# Nanobody mutations against a Parcubacteria zinc ribbon protein

The target is a putative zinc ribbon domain-containing protein from the Parcubacteria group, possibly a single domain of it.

Target sequence: MENQLCDSCSLPLTPDVVAPKNVTQWKLCKYCVKDETGEMWSREEILTGIRDHFFIADQGMAEDAAQRAAEEALKKMPAWKDAE

Starting nanobody, numbered sequentially like the target: QVQLVESGGGLVQAGGSLRLSCAASGFTSSIAPIRWYRQAPGKEREWVAAIIPLTDSTYYADSVKGRFTISRDNAKNTVYLQMNSLKPEDTAVYYCNVALSLLHPSVDQYWGQGTQVTVSA

Predicted complex (target, then binder):
Amino acid sequence: MENQLCDSCSLPLTPDVVAPKNVTQWKLCKYCVKDETGEMWSREEILTGIRDHFFIADQGMAEDAAQRAAEEALKKMPAWKDAE
Amino acid sequence: QVQLVESGGGLVQAGGSLRLSCAASGFTSSIAPIRWYRQAPGKEREWVAAIIPLTDSTYYADSVKGRFTISRDNAKNTVYLQMNSLKPEDTAVYYCNVALSLLHPSVDQYWGQGTQVTVSA
């Protein structure tokens, strides 16, 4: 088993979480693709999910700080690092 | 099986320091986000600090910024919380938490049993 990370959200890719259908060039977890088509969610959809779930809901960060933290995280991800 | 074990708590006078440890097994801490939370008696659990290995980024609650530092030792699969300039308000049980998914943390997160920190005036 490889220590590969999801190119979109950094989740470690185990067999249980690798996207079963993926039409993209990226190594993706099942949460970062649309179930029916295998297409990626948009950058904004992934950013919003990380901001709202990880930084706000679980950590309680203020919205502006959480937005900045989510942007910082995405800039390090292979799928999103060149998108500004 | 994911397991987290906190240690390093204790009694300390205000202004003092403690270093908490979170020993992890069943996953590689070098790639999974790890967080510290705390819960004072009669209060809701609150987030304290996080480290996200992918970005080498650390994050802190406003109440601890400048006083607490989260760090990691990949060789020991251990995360630390260095707590300086402690105040009585920092008194709480401190919990280590790992969230395997940034996007869906509630699906795959795990908690340790906690370590007590008591800061006397």

None of these binders has been made or assayed, so every structure and binding effect is a computed prediction.

Candidate 1. The starting nanobody receives serine in place of Ala50, tyrosine in place of Leu54, asparagine in place of Tyr59 and phenylalanine in place of Leu103. The set is predicted to impair binding, and yields no reliable pose. In the parent, CDR3 Leu103 nestles among the target's Tyr31, Ile46, Gly49 and Ile50, where a ring may be too bulky. CDR2 Tyr59 hydrogen-bonds to target Glu72, which a shorter asparagine might not reach. No single mutation can be blamed, and the parent stays.

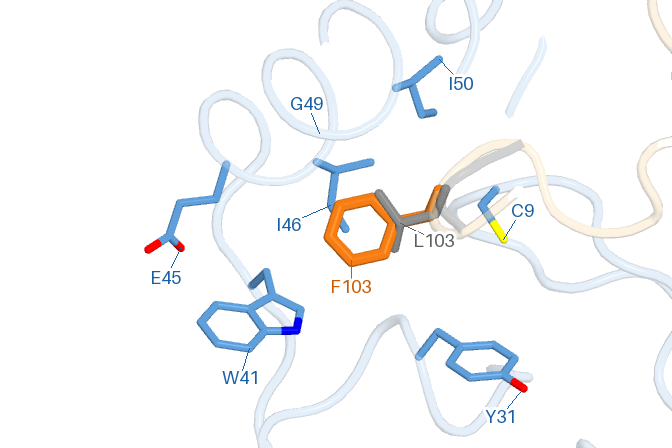
Phenylalanine in place of Leu103 near target Tyr31, Ile46 and Ile50, with the old side chain gray, the new one orange and target residues blue. Throughout, dashed lines are the polar contacts of just the one model drawn; the text follows the consensus of the predictions, so the two can differ.

Candidate 2. This one has leucine in place of Ile34, isoleucine in place of Leu54, arginine in place of His104 and glycine in place of Val107. Computed binding goes up. In CDR2, residue 54 keeps target Met77 but trades Ser10 for Lys76, so the branched side chain may suit that helix end better. Arg104 lies against target Tyr31 as the histidine did. Residue 34 has no lasting contact in either form, and Gly107 gives up a faint touch on Tyr31. The credit cannot be divided, and all four mutations enter the new parent.

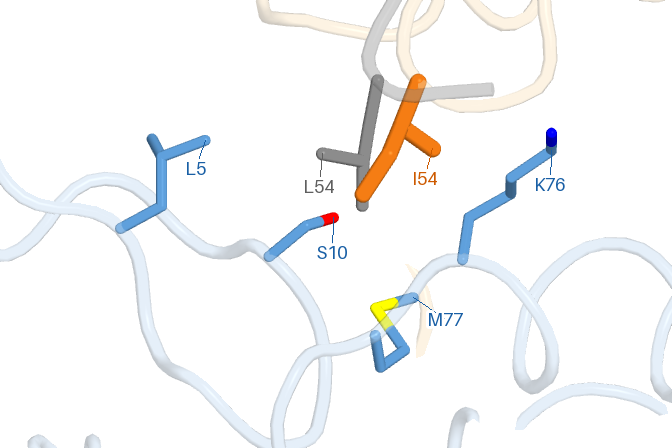
Isoleucine in place of Leu54, with target Ser10, Lys76 and Met77.

Candidate 3. The mutations are glutamine in place of Pro33, methionine in place of Ile52, isoleucine in place of Leu100 and phenylalanine in place of Leu102. The predicted effect is strongly negative, with no dependable model of the complex. The parent's Pro33, Ile52 and Leu102, one from each CDR, all rest against target Phe54. Reshaping them together plausibly spoils the hydrophobic fit around that ring. The set is dropped.

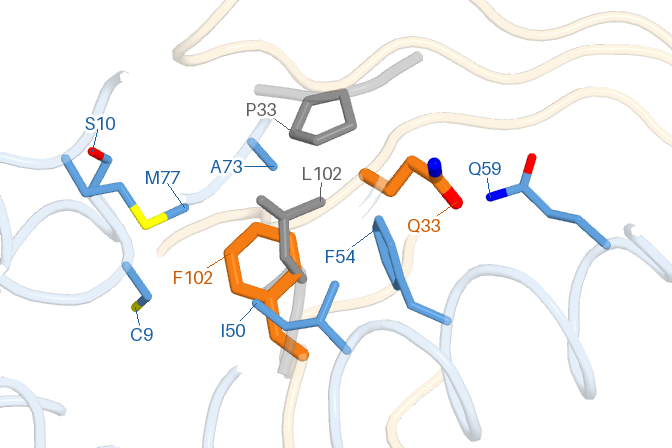
Phenylalanine in place of Leu102 and glutamine in place of Pro33, with target Ile50, Phe54 and Gln59.

Candidate 4. Tryptophan in place of Ile31, in CDR1, is expected to hurt. The indole keeps the contact with target Leu5 and adds Pro12, and CDR2 picks up contacts with the target's Ala69, Ala73 and Lys76. However, binder Arg35 loses its packing against target Phe54, Asp58 and Gln59. The large ring may shift the nanobody at the expense of a more valuable patch. Ile31 stays.

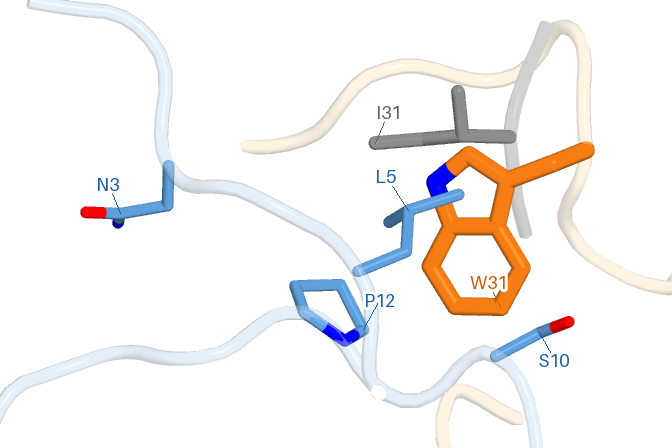
Tryptophan in place of Ile31, with target Leu5 and Pro12.

Candidate 5. With leucine in place of Phe27, the predicted effect is positive. Neither side chain makes a sustained contact with the target. Next door, binder Thr28 gains a backbone hydrogen bond to target Asn3, while binder Ala99 loses its packing against target Phe54. The benefit is probably indirect, perhaps because the smaller residue lets CDR1 settle differently. Leu27 is carried forward.

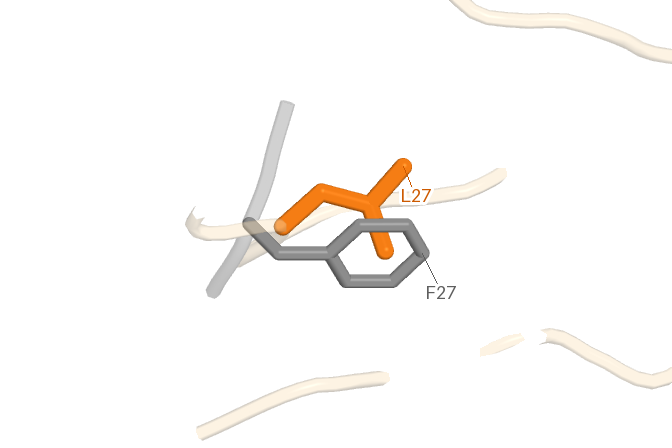
Leucine in place of Phe27, with no target residue near enough to draw.

Candidate 6. This candidate carries proline in place of Ser29, tyrosine in place of Ala50, valine in place of Ala99 and valine in place of Leu103. Computed binding goes down sharply, and the binder finds no convincing position. Valine may be too short to reach target Tyr31, Gly49 and Ile50 as Leu103 does. Tyrosine adds considerable bulk near target Gln59, and proline restricts CDR1 beside target Pro12. Any of these could contribute, and the parent is unchanged.

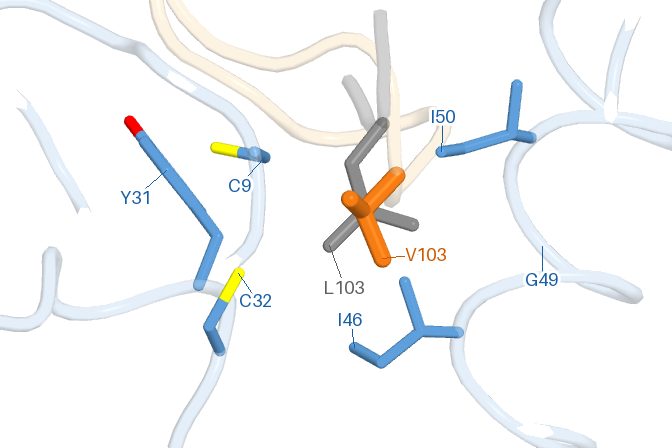
Valine in place of Leu103, with target Tyr31, Gly49 and Ile50.

Candidate 7. Tryptophan in place of Ile31, now alongside Leu27, is predicted to impair binding severely. Isoleucine lies against target Leu5 in the parent, but the mutant has no trustworthy pose to compare. A poor fit for the large ring remains a reasonable guess, and the mutation is discarded.

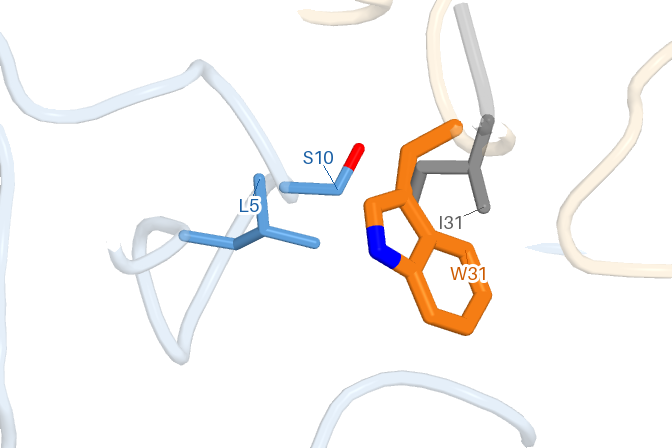
Tryptophan in place of Ile31, laid onto the parent's pose near target Leu5 and Ser10.

Candidate 8. The only mutation is asparagine in place of Pro33, and it is expected to hurt badly. No reliable complex emerges. Proline presents a compact nonpolar ring to target Phe54 and stiffens the end of CDR1. Asparagine is polar and more flexible, so it probably supplies neither feature. Pro33 is retained.

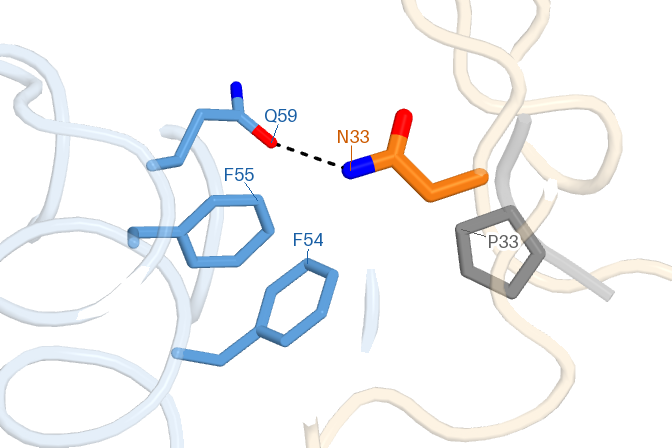
Asparagine in place of Pro33, with target Phe54, Phe55 and Gln59.

Candidate 9. Tyrosine in place of Leu100, in CDR3, is predicted to improve binding. The leucine only grazes target Leu11 and Pro12, whereas tyrosine sits against Pro12. Aromatic rings pair well with proline, which may explain the gain. Elsewhere, binder Ser30 forms a backbone hydrogen bond to target Glu2 and framework Tyr37 gains a hydrogen bond to target Asp58, while binder Tyr59 leaves target Phe55. This becomes the parent.

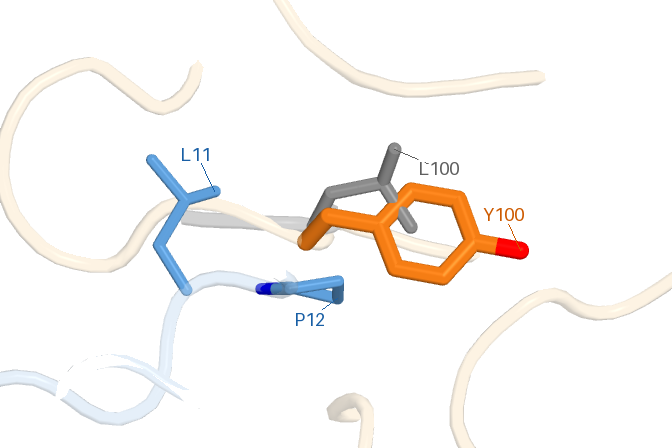
Tyrosine in place of Leu100, with target Leu11 and Pro12.

Candidate 10. Tryptophan in place of Ile31 goes onto the Tyr100 parent. Computed binding goes down steeply. The indole touches target Leu5 just as isoleucine does, and binder Ile54, Thr55 and Tyr59 even gain contacts with target Ser10, Lys76 and Phe55, respectively. These contacts do not account for the loss. Isoleucine is kept, having outperformed tryptophan in three different parents.

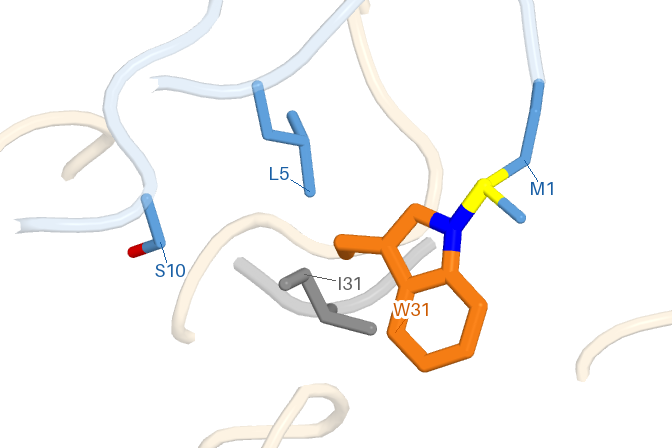
Tryptophan in place of Ile31, with target Met1, Leu5 and Ser10.

Candidate 11. Here the binder has glutamine in place of Leu27, threonine in place of Ser29, methionine in place of Arg35 and valine in place of Leu102. The combination is expected to hurt greatly, and its pose is unresolved. The parent's Arg35 forms a salt bridge with target Asp58 and a hydrogen bond with Gln59, and uncharged methionine cannot stand in for that chemistry. Valine also shortens the side chain that meets target Ile50 and Phe54. Both are plausible causes, though neither is isolated. The parent stands.

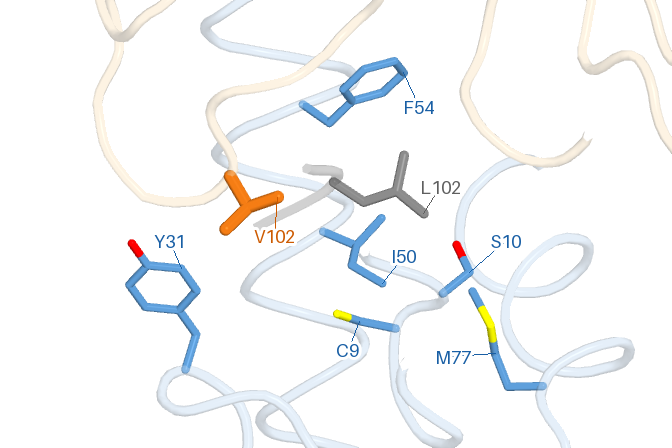
Valine in place of Leu102, laid onto the parent's pose near target Ile50 and Phe54.

Candidate 12. Computed binding goes up with leucine in place of Thr28. In this parent, threonine only brushes the target's N-terminal residues and Pro12. Leucine lies against Pro12 and makes a backbone hydrogen bond to Asn3, so a longer nonpolar side chain seems to anchor this edge of CDR1. Binder Asp56 also gains a salt bridge with target Lys76, although binder Ser30 loses its hydrogen bonding to target Glu2. Leu28 joins the parent.

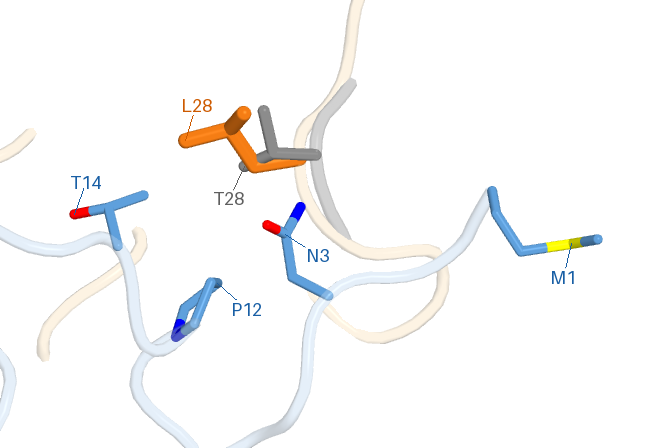
Leucine in place of Thr28, with target Asn3 and Pro12.

Candidate 13. For glutamate in place of Pro105, the predicted effect is large and negative, leaving no credible pose. This CDR3 proline sits against target His53, Phe54 and Asp58. Glutamate would bring a negative charge close to Asp58 and remove a constraint on the loop, either of which could disrupt the fit. Proline stays.

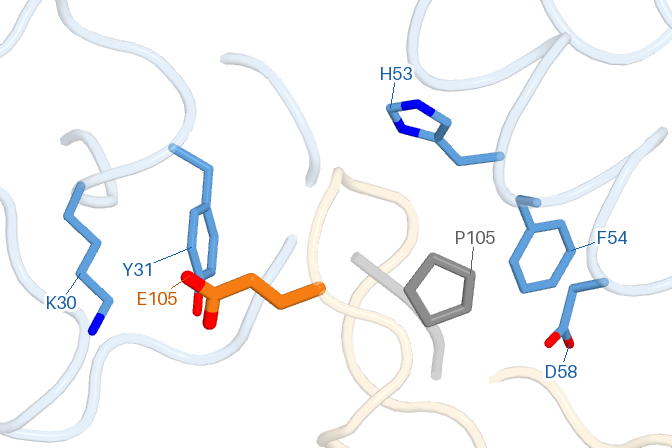
Glutamate in place of Pro105, laid onto the parent's pose near target His53, Phe54 and Asp58.

Candidate 14. The mutations are phenylalanine in place of Ser29, proline in place of Ile31, valine in place of Leu102 and lysine in place of Arg104. Together they are predicted to impair binding heavily, and the complex cannot be modelled with confidence. In this parent, Arg104 lies along target Tyr31 and hydrogen-bonds to His53. Lysine keeps the charge but lacks the flat guanidinium group. Binder contacts with target Leu5, Ile50 and Phe54 are also at risk, so the cause is uncertain. Nothing is adopted.

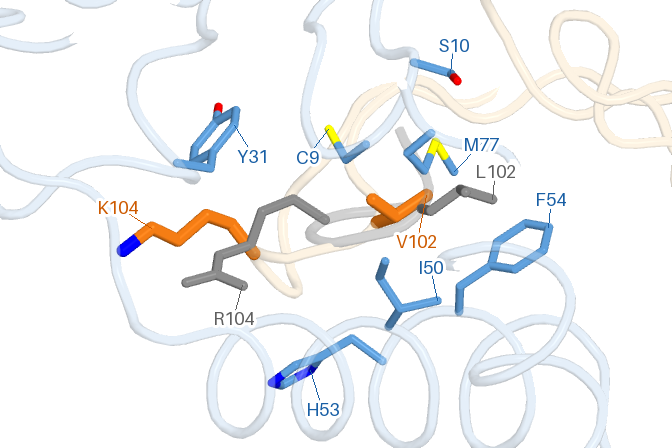
Valine in place of Leu102 and lysine in place of Arg104, with target Tyr31, Ile50, His53 and Phe54.

Candidate 15. This set puts tyrosine in place of Ile54, arginine in place of Tyr59, methionine in place of Leu102 and isoleucine in place of Gln109. Computed binding goes far down, without a well-defined pose. Isoleucine cannot reproduce Gln109's side-chain hydrogen bond to target Asp58. Arginine puts a charge where Tyr59 covers the target's nonpolar Met61 and Ala69, and tyrosine may crowd target Ala73, Lys76 and Met77. The effects cannot be separated, and the parent is kept.

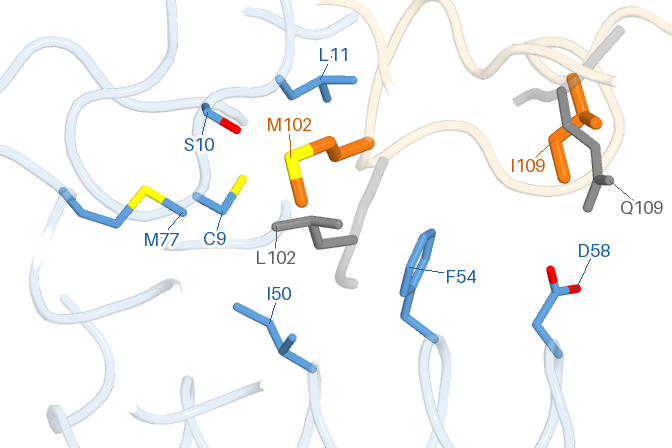
Methionine in place of Leu102 and isoleucine in place of Gln109, laid onto the parent's pose near target Ile50, Phe54 and Asp58.

Candidate 16. The binder takes leucine in place of Ile54, leucine in place of Tyr100, histidine in place of Arg104 and alanine in place of Asp108. This is expected to hurt substantially. Residue 54 moves from target Ala73, Lys76 and Met77 to Leu5 and Ser10. Leu100 only skims target Pro12, His104 keeps target Tyr31 but lacks the bond to His53, and Ala108 loses a faint contact with target Leu11. The Leu28 bond to target Asn3 and the Asp56 salt bridge to target Lys76 also disappear. Three mutations restore starting residues, so the result is consistent with the earlier gains without ranking them. The set is dropped.

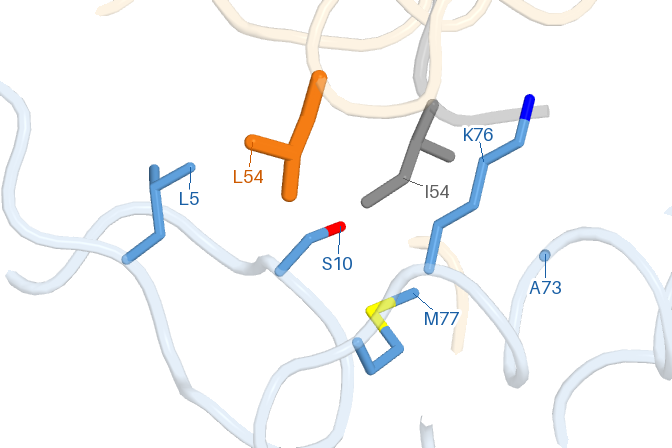
Leucine in place of Ile54, with target Leu5, Ser10, Lys76 and Met77.

The best design overall is candidate 12, carrying Leu27, Leu28, Leu34, Ile54, Tyr100, Arg104 and Gly107. It is predicted to bind far better than the starting nanobody, and its interface is modelled with confidence.

Final sequence: QVQLVESGGGLVQAGGSLRLSCAASGLLSSIAPLRWYRQAPGKEREWVAAIIPITDSTYYADSVKGRFTISRDNAKNTVYLQMNSLKPEDTAVYYCNVAYSLLRPSGDQYWGQGTQVTVSA

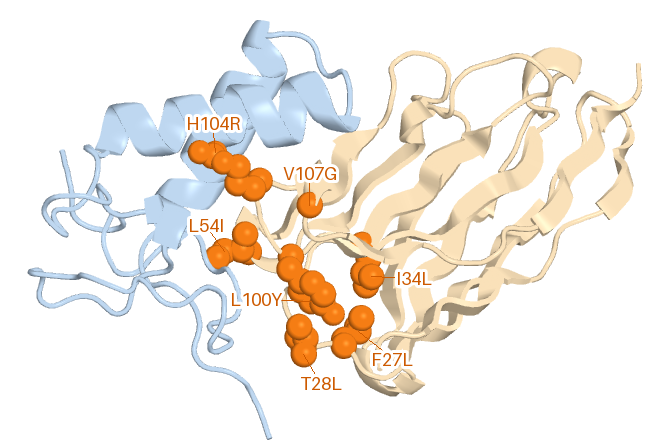
The final complex, with the target pale blue, the binder pale orange and side chains that differ from the start as orange spheres.

The predictions favor a compact hydrophobic cluster around target Phe54, supplied by binder Pro33, Ile52, Leu102 and Pro105, with Leu103 fitted among target Tyr31, Gly49 and Ile50. Beside it, they favor polar partners for target Asp58: a positive charge from binder Arg35 and hydrogen bonds from Tyr37 and Gln109. Binder Trp47 and Tyr59 provide aromatic cover for target Met61.

At the edges, the best-supported additions are binder Tyr100 and Leu28 against target Pro12, and leucine at the noncontacting position 27. Binder Ile54 beside target Met77 and Arg104 at target Tyr31 and His53 also look favorable, but were never tested alone.

The predictions argue most directly against tryptophan at binder position 31, asparagine at 33 and glutamate at 105. Replacing Arg35, Tyr59, Leu102 or Leu103 also looks risky, though that evidence comes only from combined mutations. Overall, they favor preserving the core and improving the fit around its rim.